Editing a nanobody against a Synechococcales lipocalin-like protein

The target is a lipocalin-like domain-containing protein from Synechococcales.

Target sequence: MGLSWLKPSAALLLSTALMGAGFPQPDAKRMVGTWVLTDNDNVPFNLILRSDGSSLTVIGKRHPDLGKPQRMTRNQLLETGSWQRWGNGIRSTYPDGWTDTIQIGPAGPVQWSWKPGSSLNGAPSNHGKAVQLNSLEMGWVGAYKLAPTQKEKTAYLAVLTSNGLAFNNIDQVADGSWSLRTNGSVLIKWTSGWRSLLQRPSTGIPSPGQRFAVQHWRPGVSLDAPASANRSGQRL

Starting nanobody, numbered sequentially along the chain: QLQLVESGGGLVQAGGSLRLSCTASGSTSLMGWFRQGPGKEREFVAVIDFDANKIYYVDSVKGRFTISRDNAKNTLYLQMNSLKSEDTAVYYCAAQSPYDEMRMYWGKGTRVTVSS

In silico complex, binder last:
């Protein structure tokens, strides 16, 4: 684990976990990966920075009811954007006008975010810690599109967060938890009682655009029983 | 859109009984009861799967709760016996239409309080 975020007092003199190399330099390539960002209320969300310059957030600070059963919209689940070097870090921008930044501070990386219409020279709308994940099991953190079936004609989205939460935009009670199976597949236990298994492809954790098999079980049905439904998933 | 209306909640002493009802506005392939206790997540209680013709219960209520249906009235029941303080929750009826797999419809809930 990297260095935890500390108050900026004498504690700002603490070195990183890797003696002088604990936090990335503002090299763009080193910023690629999955980040945990926290907001003013210490609520986490994920920002994924990709080597092609694209970015993805899941469960952003724009959605203060995170982790509660509720109907979710697409914009509450995820945003896609682009990122580039900016100052001492990076800037990620989105079509809705939000800006997220990761900046290297004295006590390690921090995030500053601005709502649409805000001046980046002014105070941020939101700020907190930024921690880059280096855990292999966190490779599934992200967003997925689930295809329609013969019975259910509606495609929908699902997201997995670094704090073990899952959300979808098809159910009124749209939340759940996720964990890894021993074979590296993801099991989601939805609050609705449904369970979903995101099957790990033989090529590894899905890359953006890659399709994979998804199985679902109705409330009460044993996971040892035949799946109640099957879908194709695609990583966004 | 499938509409669900619950009734039958109330205050009951530990060891007592209560019967919940839920009426659906249309056809269902599955109906069930879920609950959310104070400071807890909503959890599965009991389900009738009409496609599989099977009934499922969470372990903590087996032998105490009985789920049943009156097909003529399109009404789901939950008979709750031997109630415990940990059964205190808002109880929600949930259902699935024959044309959905993941989409569920939910009632507004009915409160059950079990006093010691």
């Amino acid at each position: 684990m990297g260095l935890s975020w500390l108050k900026p007092s004498a504690a700002l003199l603490l070195s990183t976990a890797l003696m002088g190399a604990g936090f990335p330099q503002p090299d763009a390539k080193r910023m690629v990966g999955t980040w945990v960002l926290t907001d003013n209320d210490n609520v986490p969300f994920n920002l994924i920075l990709r080597s092609d310059g694209s970015s993805l957030t899941v469960i952003g600070k724009r959605h203060p009811d995170l982790g509660k059963p509720q109907r979710m919209t697409r914009n509450q689940l995820l945003e896609t954007g682009s990122w580039q070097r900016w100052g001492n870090g990076i800037r990620s921008t989105y079509p809705d006008g939000w800006t997220d930044t990761i900046q290297i501070g004295p006590a390690g990386p921090v995030q500053w975010s601005w709502k649409p219409g805000s001046s980046l020279n002014g105070a941020p709308s939101n700020h907190g810690k930024a921690v880059q994940l280096n855990s292999l099991e966190m490779g599934w953190v992200g967003a997925y599109k689930l295809a329609p079936t013969q019975k259910e004609k509606t495609a929908y989205l699902a997201v997995l967060t670094s704090n073990g939460l899952a959300f979808n935009n098809i159910d009124q009670v749209a939340d759940g938890s996720w964990s890894l199976r021993t074979n590296g597949s993801v099991l989601i236990k939805w609050t609705s009682g449904w369970r979903s298994l995101l099957q790990r492809p033989s090529t590894g954790i899905p890359s953006p655009g890659q399709r994979f098999a998804v199985q679902h079980w109705r409330p009460g049905v044993s996971l040892d029983a035949p799946a109640s439904a099957n879908r194709s998933g695609q990583r966004l | 859109q499938l509409q669900l209306v619950e009734s039958g909640g109330g205050l009951v002493q530990a060891g007592g009984s209560l019967r919940l009802s839920c009426t659906a506005s249309g056809s269902t392939s599955l109906m069930g009861w879920f609950r959310q206790g104070p400071g807890k997540e909503r959890e599965f209680v009991a389900v009738i799967d009409f496609d599989a013709n099977k009934i499922y219960y969470v372990d903590s209520v087996k032998g105490r709760f009985t789920i049943s249906r009156d097909n003529a009235k399109n009404t789901l029941y939950l008979q709750m016996n031997s109630l415990k303080s940990e059964d205190t929750a808002v109880y929600y009826c949930a259902a699935q239409s024959p044309y959905d797999e993941m989409r569920m419809y939910w009632g507004k809930g009915t409160r059950v309080t079990v006093s010691s």

All structures and binding outcomes here are computed predictions, and none comes from an assay.

Round 1 makes M104D in the binder's third loop, CDR3, and computed binding goes down sharply. The methionine rests against target D171 and W194, whereas the variant has no reliable placement on the target. Aspartate probably gives up nonpolar contact with the tryptophan while bringing one negative charge next to another.

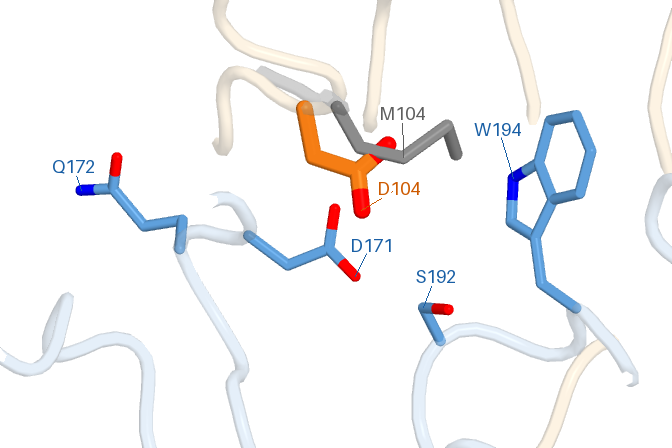
M104D is shown with the old side chain gray, the new one orange, and target D171, Q172, S192 and W194 blue. Dashes in these pictures mark polar contacts in a single prediction; the description keeps to bonds found in a majority of the models.

Round 2 combines S29V and L30Y in CDR1 with E101K and R103Y in CDR3, and predicted binding is greatly reduced. In the starting design, binder S29 and L30 meet target R218, E101 hydrogen-bonds to target T149, and R103 lies against target I170. Valine cannot supply serine's side-chain hydrogen bond, but no convincing complex emerges, and no single edit can be blamed.

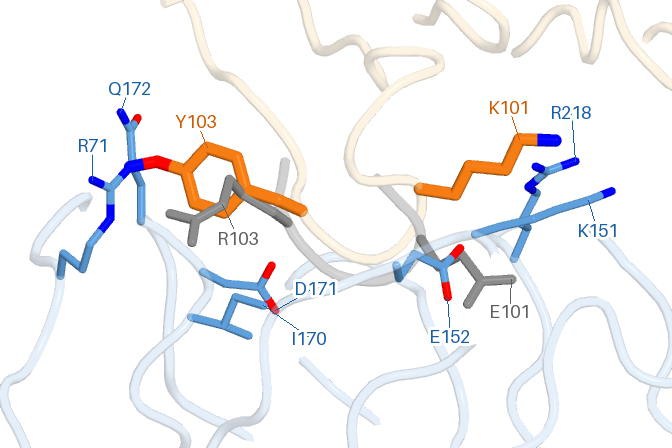
E101K and R103Y are shown with target residues including R71, K151, E152 and I170.

Round 3 tries D100E in CDR3, and the predicted effect is positive. Both acids sit near target E152, and some neighbouring contacts are lost, so the gain is not fully explained. Binder E101 does escape its own closeness to E152, which may ease repulsion. The edit is carried forward.

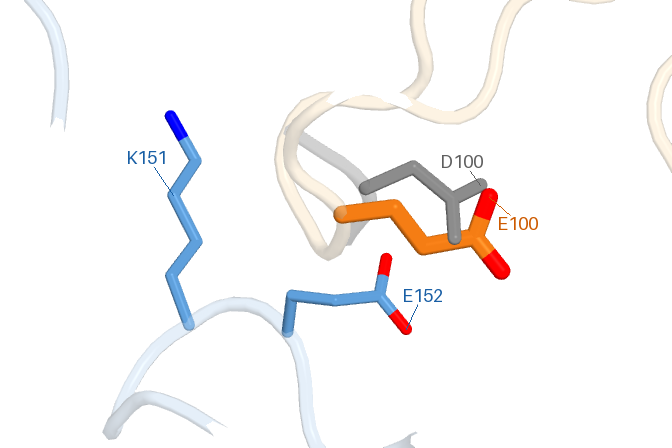
D100E is shown with target K151 and E152.

Round 4 makes M102Y in CDR3, which is predicted to diminish binding severely. Methionine nestles among target Y156, W190, W194 and H216, while the tyrosine variant cannot be placed with confidence. This aromatic pocket seems to suit a slender, flexible chain better than a rigid ring with a polar tip.

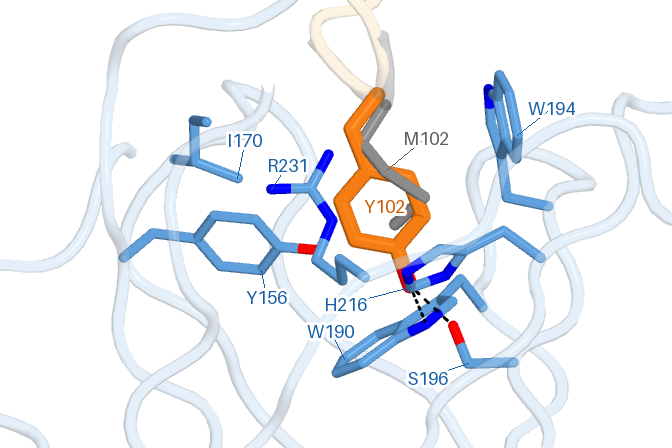
M102Y is shown with target residues including Y156, W190, W194 and H216.

Round 5 tests E100H, and predicted binding is essentially unchanged. Histidine replaces the like-charge pairing with a hydrogen bond to target E152, and binder R103 gains a salt bridge to the same residue. These attractive contacts bring no clear benefit, so the best design so far keeps E100.

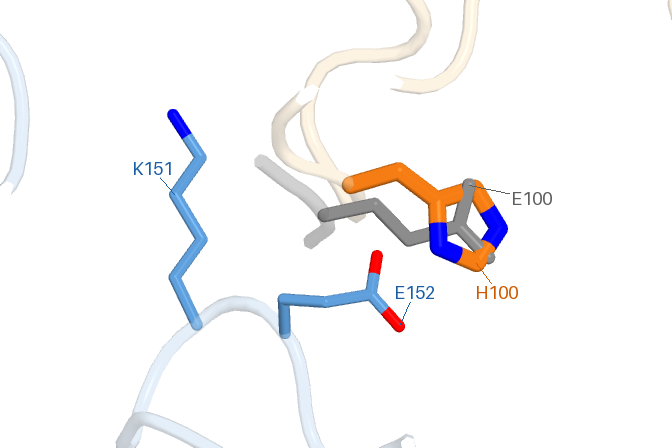
E100H is shown with target K151 and E152.

Round 6 introduces P98W in CDR3, and computed binding goes down. Either residue only grazes target K151, so contacts do not explain the loss. Proline restricts the backbone and may help shape the loop.

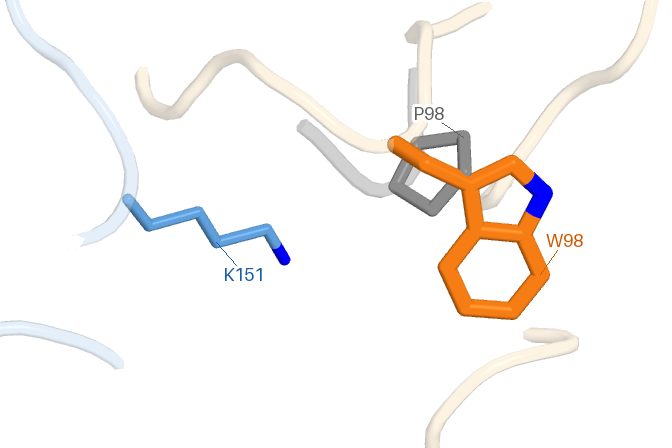
P98W is shown with target K151.

Round 7 makes Q96E near the start of CDR3, and predicted binding is improved. Glutamine lies against target W194, while glutamate forms a salt bridge with target R218. The two are nearly the same size, so the added negative charge is the likely cause. Elsewhere, binder V47 gains contact with target P219, and binder R103 pairs with target E152. E96 joins E100 in the best design so far.

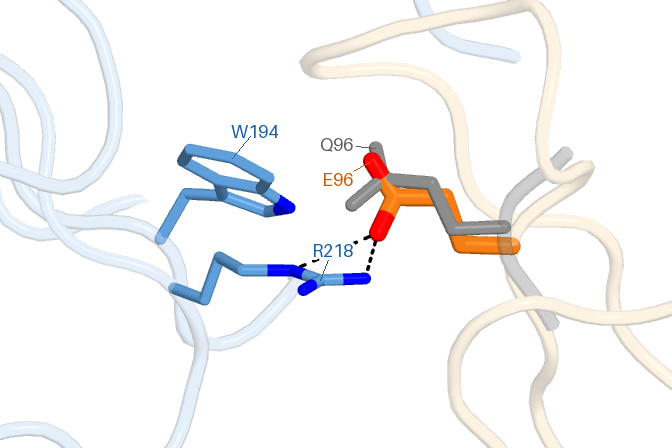
Q96E is shown with target W194 and R218.

Round 8 combines E96Q, S97D, Y99N and M102P, all in CDR3, and the predicted effect is strongly negative. Binder position 96 loses its salt bridge to target R218. Proline at 102 touches target Y156 and W194 but misses W190 and H216, which methionine reaches. Either loss could matter, as could the edits at 97 and 99, though these positions hardly meet the target.

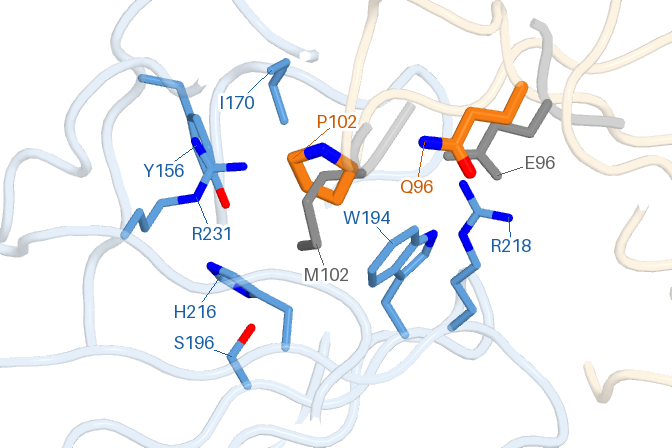
M102P and E96Q are shown with target residues including Y156, W194, H216 and R218.

Round 9 brings together D49N and Y56H, in and just beyond CDR2, with E96R and M102W, and the variant is far inferior by the score. It has no dependable bound arrangement. The edits remove two acids that pair with target R218, make one of those positions positive, and put a bulky ring in place of the pocket methionine. Repulsion and crowding are both plausible, but cannot be separated.

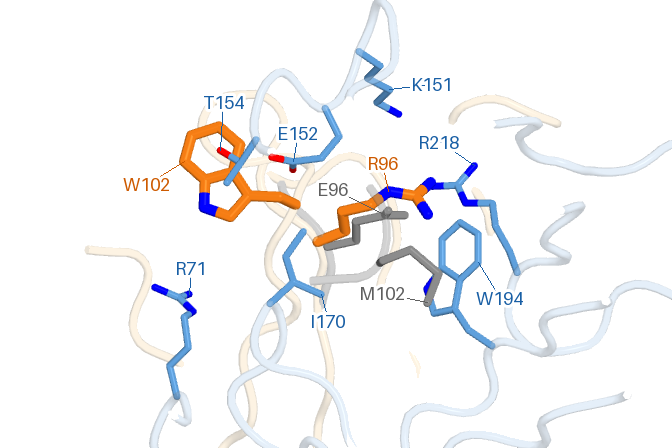
M102W and E96R are overlaid on the earlier design's pose, with target residues including I170, W194 and R218.

Round 10 tries M104E, and computed binding goes down steeply. Methionine covers target W194 while its backbone hydrogen-bonds to target D171, and with glutamate the placement becomes uncertain. Both the short and the long acid fare badly here, which suggests that the trouble is charge or lost nonpolar surface, more than reach.

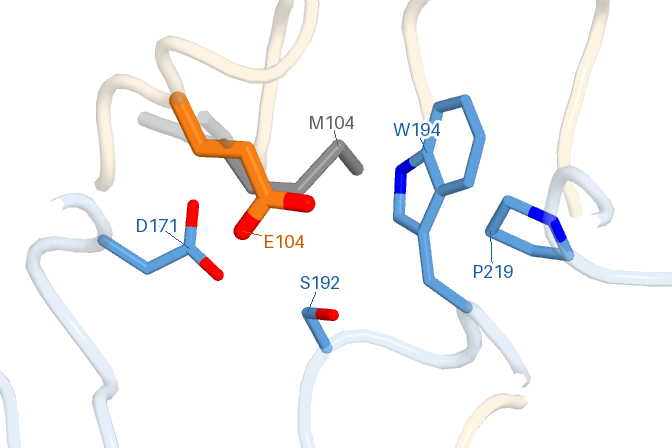
M104E is shown with target D171, S192, W194 and P219.

Round 11 makes S29P, D51G, Y56H and Y105R, spread around all three loops, and predicted binding is reduced. P29 lacks serine's hydrogen bond to target R218, and G51 gives up salt bridges to target K151 and R218. H56 still touches target G220 but leaves V221, while neither residue at 105 makes lasting contact. The losses around R218 may add up, but no edit is isolated.

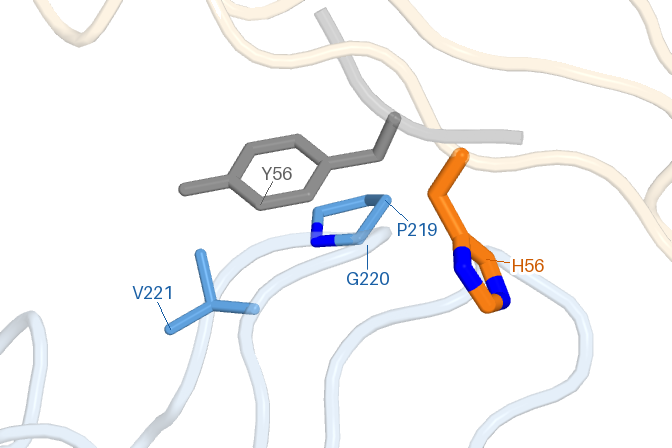
Y56H is shown with target P219, G220 and V221.

Round 12 combines L30W, D49Q, Y99W and R103Y, and the predicted effect is negative. W30 adds contact with target P219, and W99 stays peripheral. Q49 keeps a hydrogen bond to target R218 in place of a salt bridge. Y103 lies against target R71, D171 and Q172, but loses arginine's salt bridge to target E152. The added packing may not repay the lost charge pairs.

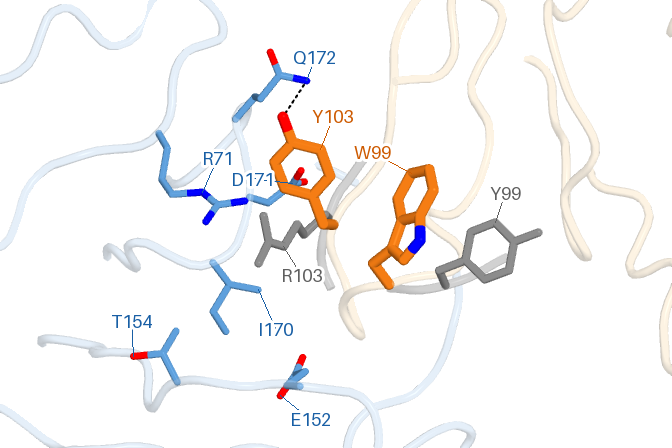
R103Y and Y99W are shown with target residues including R71, E152, D171 and Q172.

Round 13 makes S29D, D49Y, A52G and Y99N, which together are predicted to boost binding. D29 turns a hydrogen bond with target R218 into a salt bridge. Y49 gives up a salt bridge but lies against that arginine and hydrogen-bonds to the backbone of target P219. Positions 52 and 99 have little or no contact before or after. Relocating the acid plausibly preserves charge pairing while making room for a ring, though the credit belongs to the group. All four edits are kept.

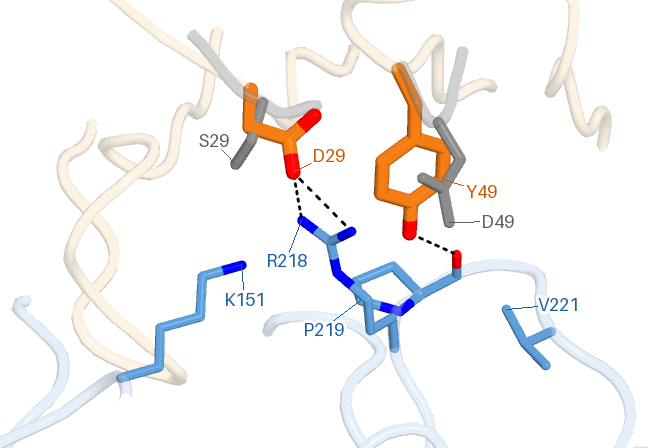
D49Y and S29D are shown with target K151, R218, P219 and V221.

Round 14 joins V47W, just before CDR2, with P98N, E101R and Y105E in CDR3, and predicted binding is much reduced. R101 gains a salt bridge to target E152, but loses glutamate's bonds to target T149 and R231 and sits near the positive R218. E105 loses tyrosine's contacts with target R71 and Q172. W47 adds a hydrogen bond to the backbone of target S192, and N98 makes no stable contact. The charge reversal is a reasonable suspect, but is not tested alone.

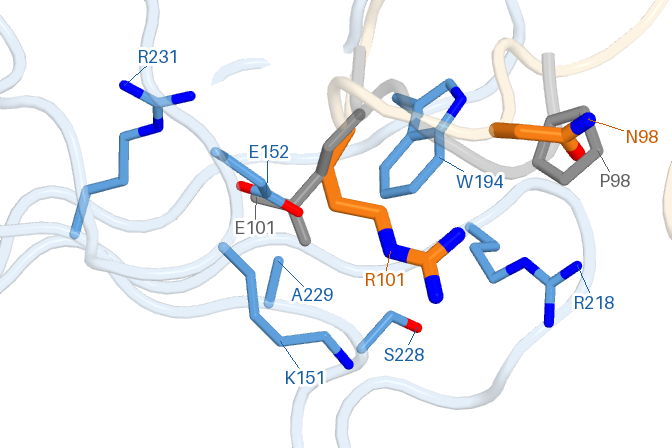
E101R and P98N are shown with target residues including K151, E152, R218 and R231.

Round 15 tests F50L in CDR2, and computed binding stays about level. Neither side chain holds a contact with the target, which probably explains the tolerance. The best design so far keeps F50.

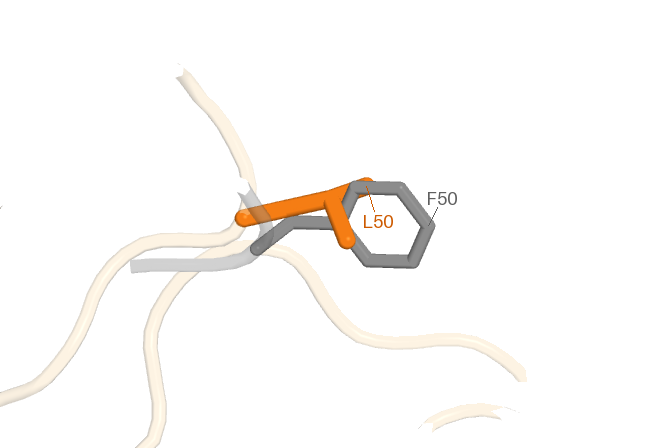
F50L is shown, with no target residue near enough to draw.

Round 16 makes Y49Q, and the variant is inferior by the score. Glutamine only brushes target R218 and lacks the hydrogen bond to target P219, and binder M104 also loses contact with target S192 and W194. This single edit supports the inference that tyrosine's ring and hydroxyl are useful here, and Y49 stays.

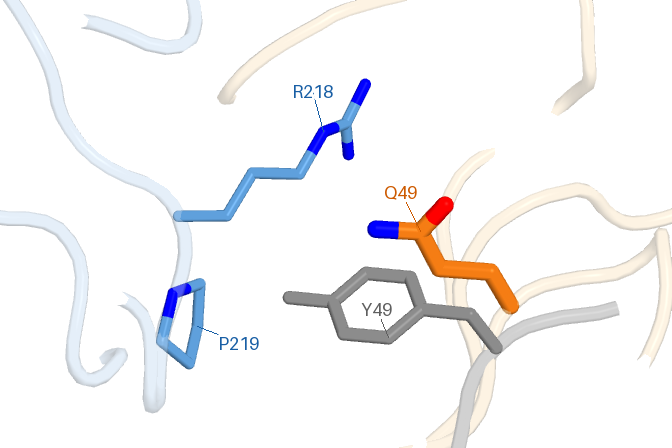
Y49Q is shown with target R218 and P219.

The best design overall comes from round 13 and carries S29D, D49Y, A52G, Q96E, Y99N and D100E. Its predicted binding is far better than the starting nanobody's, and its interface is modelled with confidence.

Final sequence: QLQLVESGGGLVQAGGSLRLSCTASGSTDLMGWFRQGPGKEREFVAVIYFDGNKIYYVDSVKGRFTISRDNAKNTLYLQMNSLKSEDTAVYYCAAESPNEEMRMYWGKGTRVTVSS

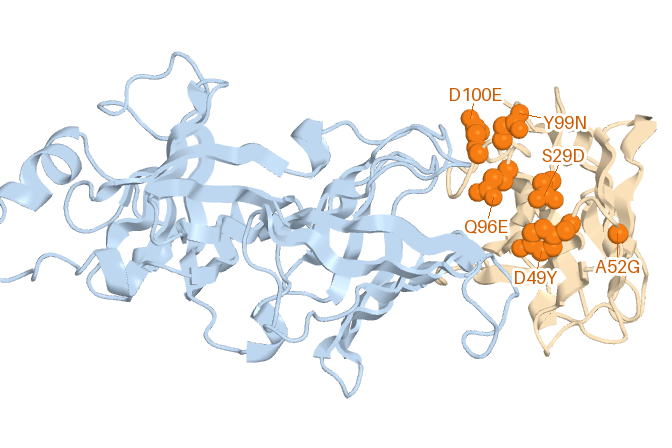
The whole final complex is shown with the target pale blue, the binder pale orange, and side chains that differ from the start as orange spheres.

The predictions favor a binder that meets target R218 with both charge and packing: acids at binder positions 29 and 96, and a tyrosine at 49 that also reaches the target's P219 backbone. Single edits support E96 and Y49 over glutamine, while D29 is supported only as part of a group. Around target W194, the predictions favor flexible, nonpolar methionines at binder positions 102 and 104. They also lean toward keeping binder E101 by target T149 and R231, and binder R103 by target E152, although that evidence comes from combined edits.

Binder position 100 does better in the predictions with glutamate than with aspartate and accepts histidine, while position 50 accepts leucine. The predictions argue against acids at 104, tyrosine at 102 and tryptophan in place of P98. With less certainty, they also disfavor proline or tryptophan at 102 and positive charges at 96 or 101.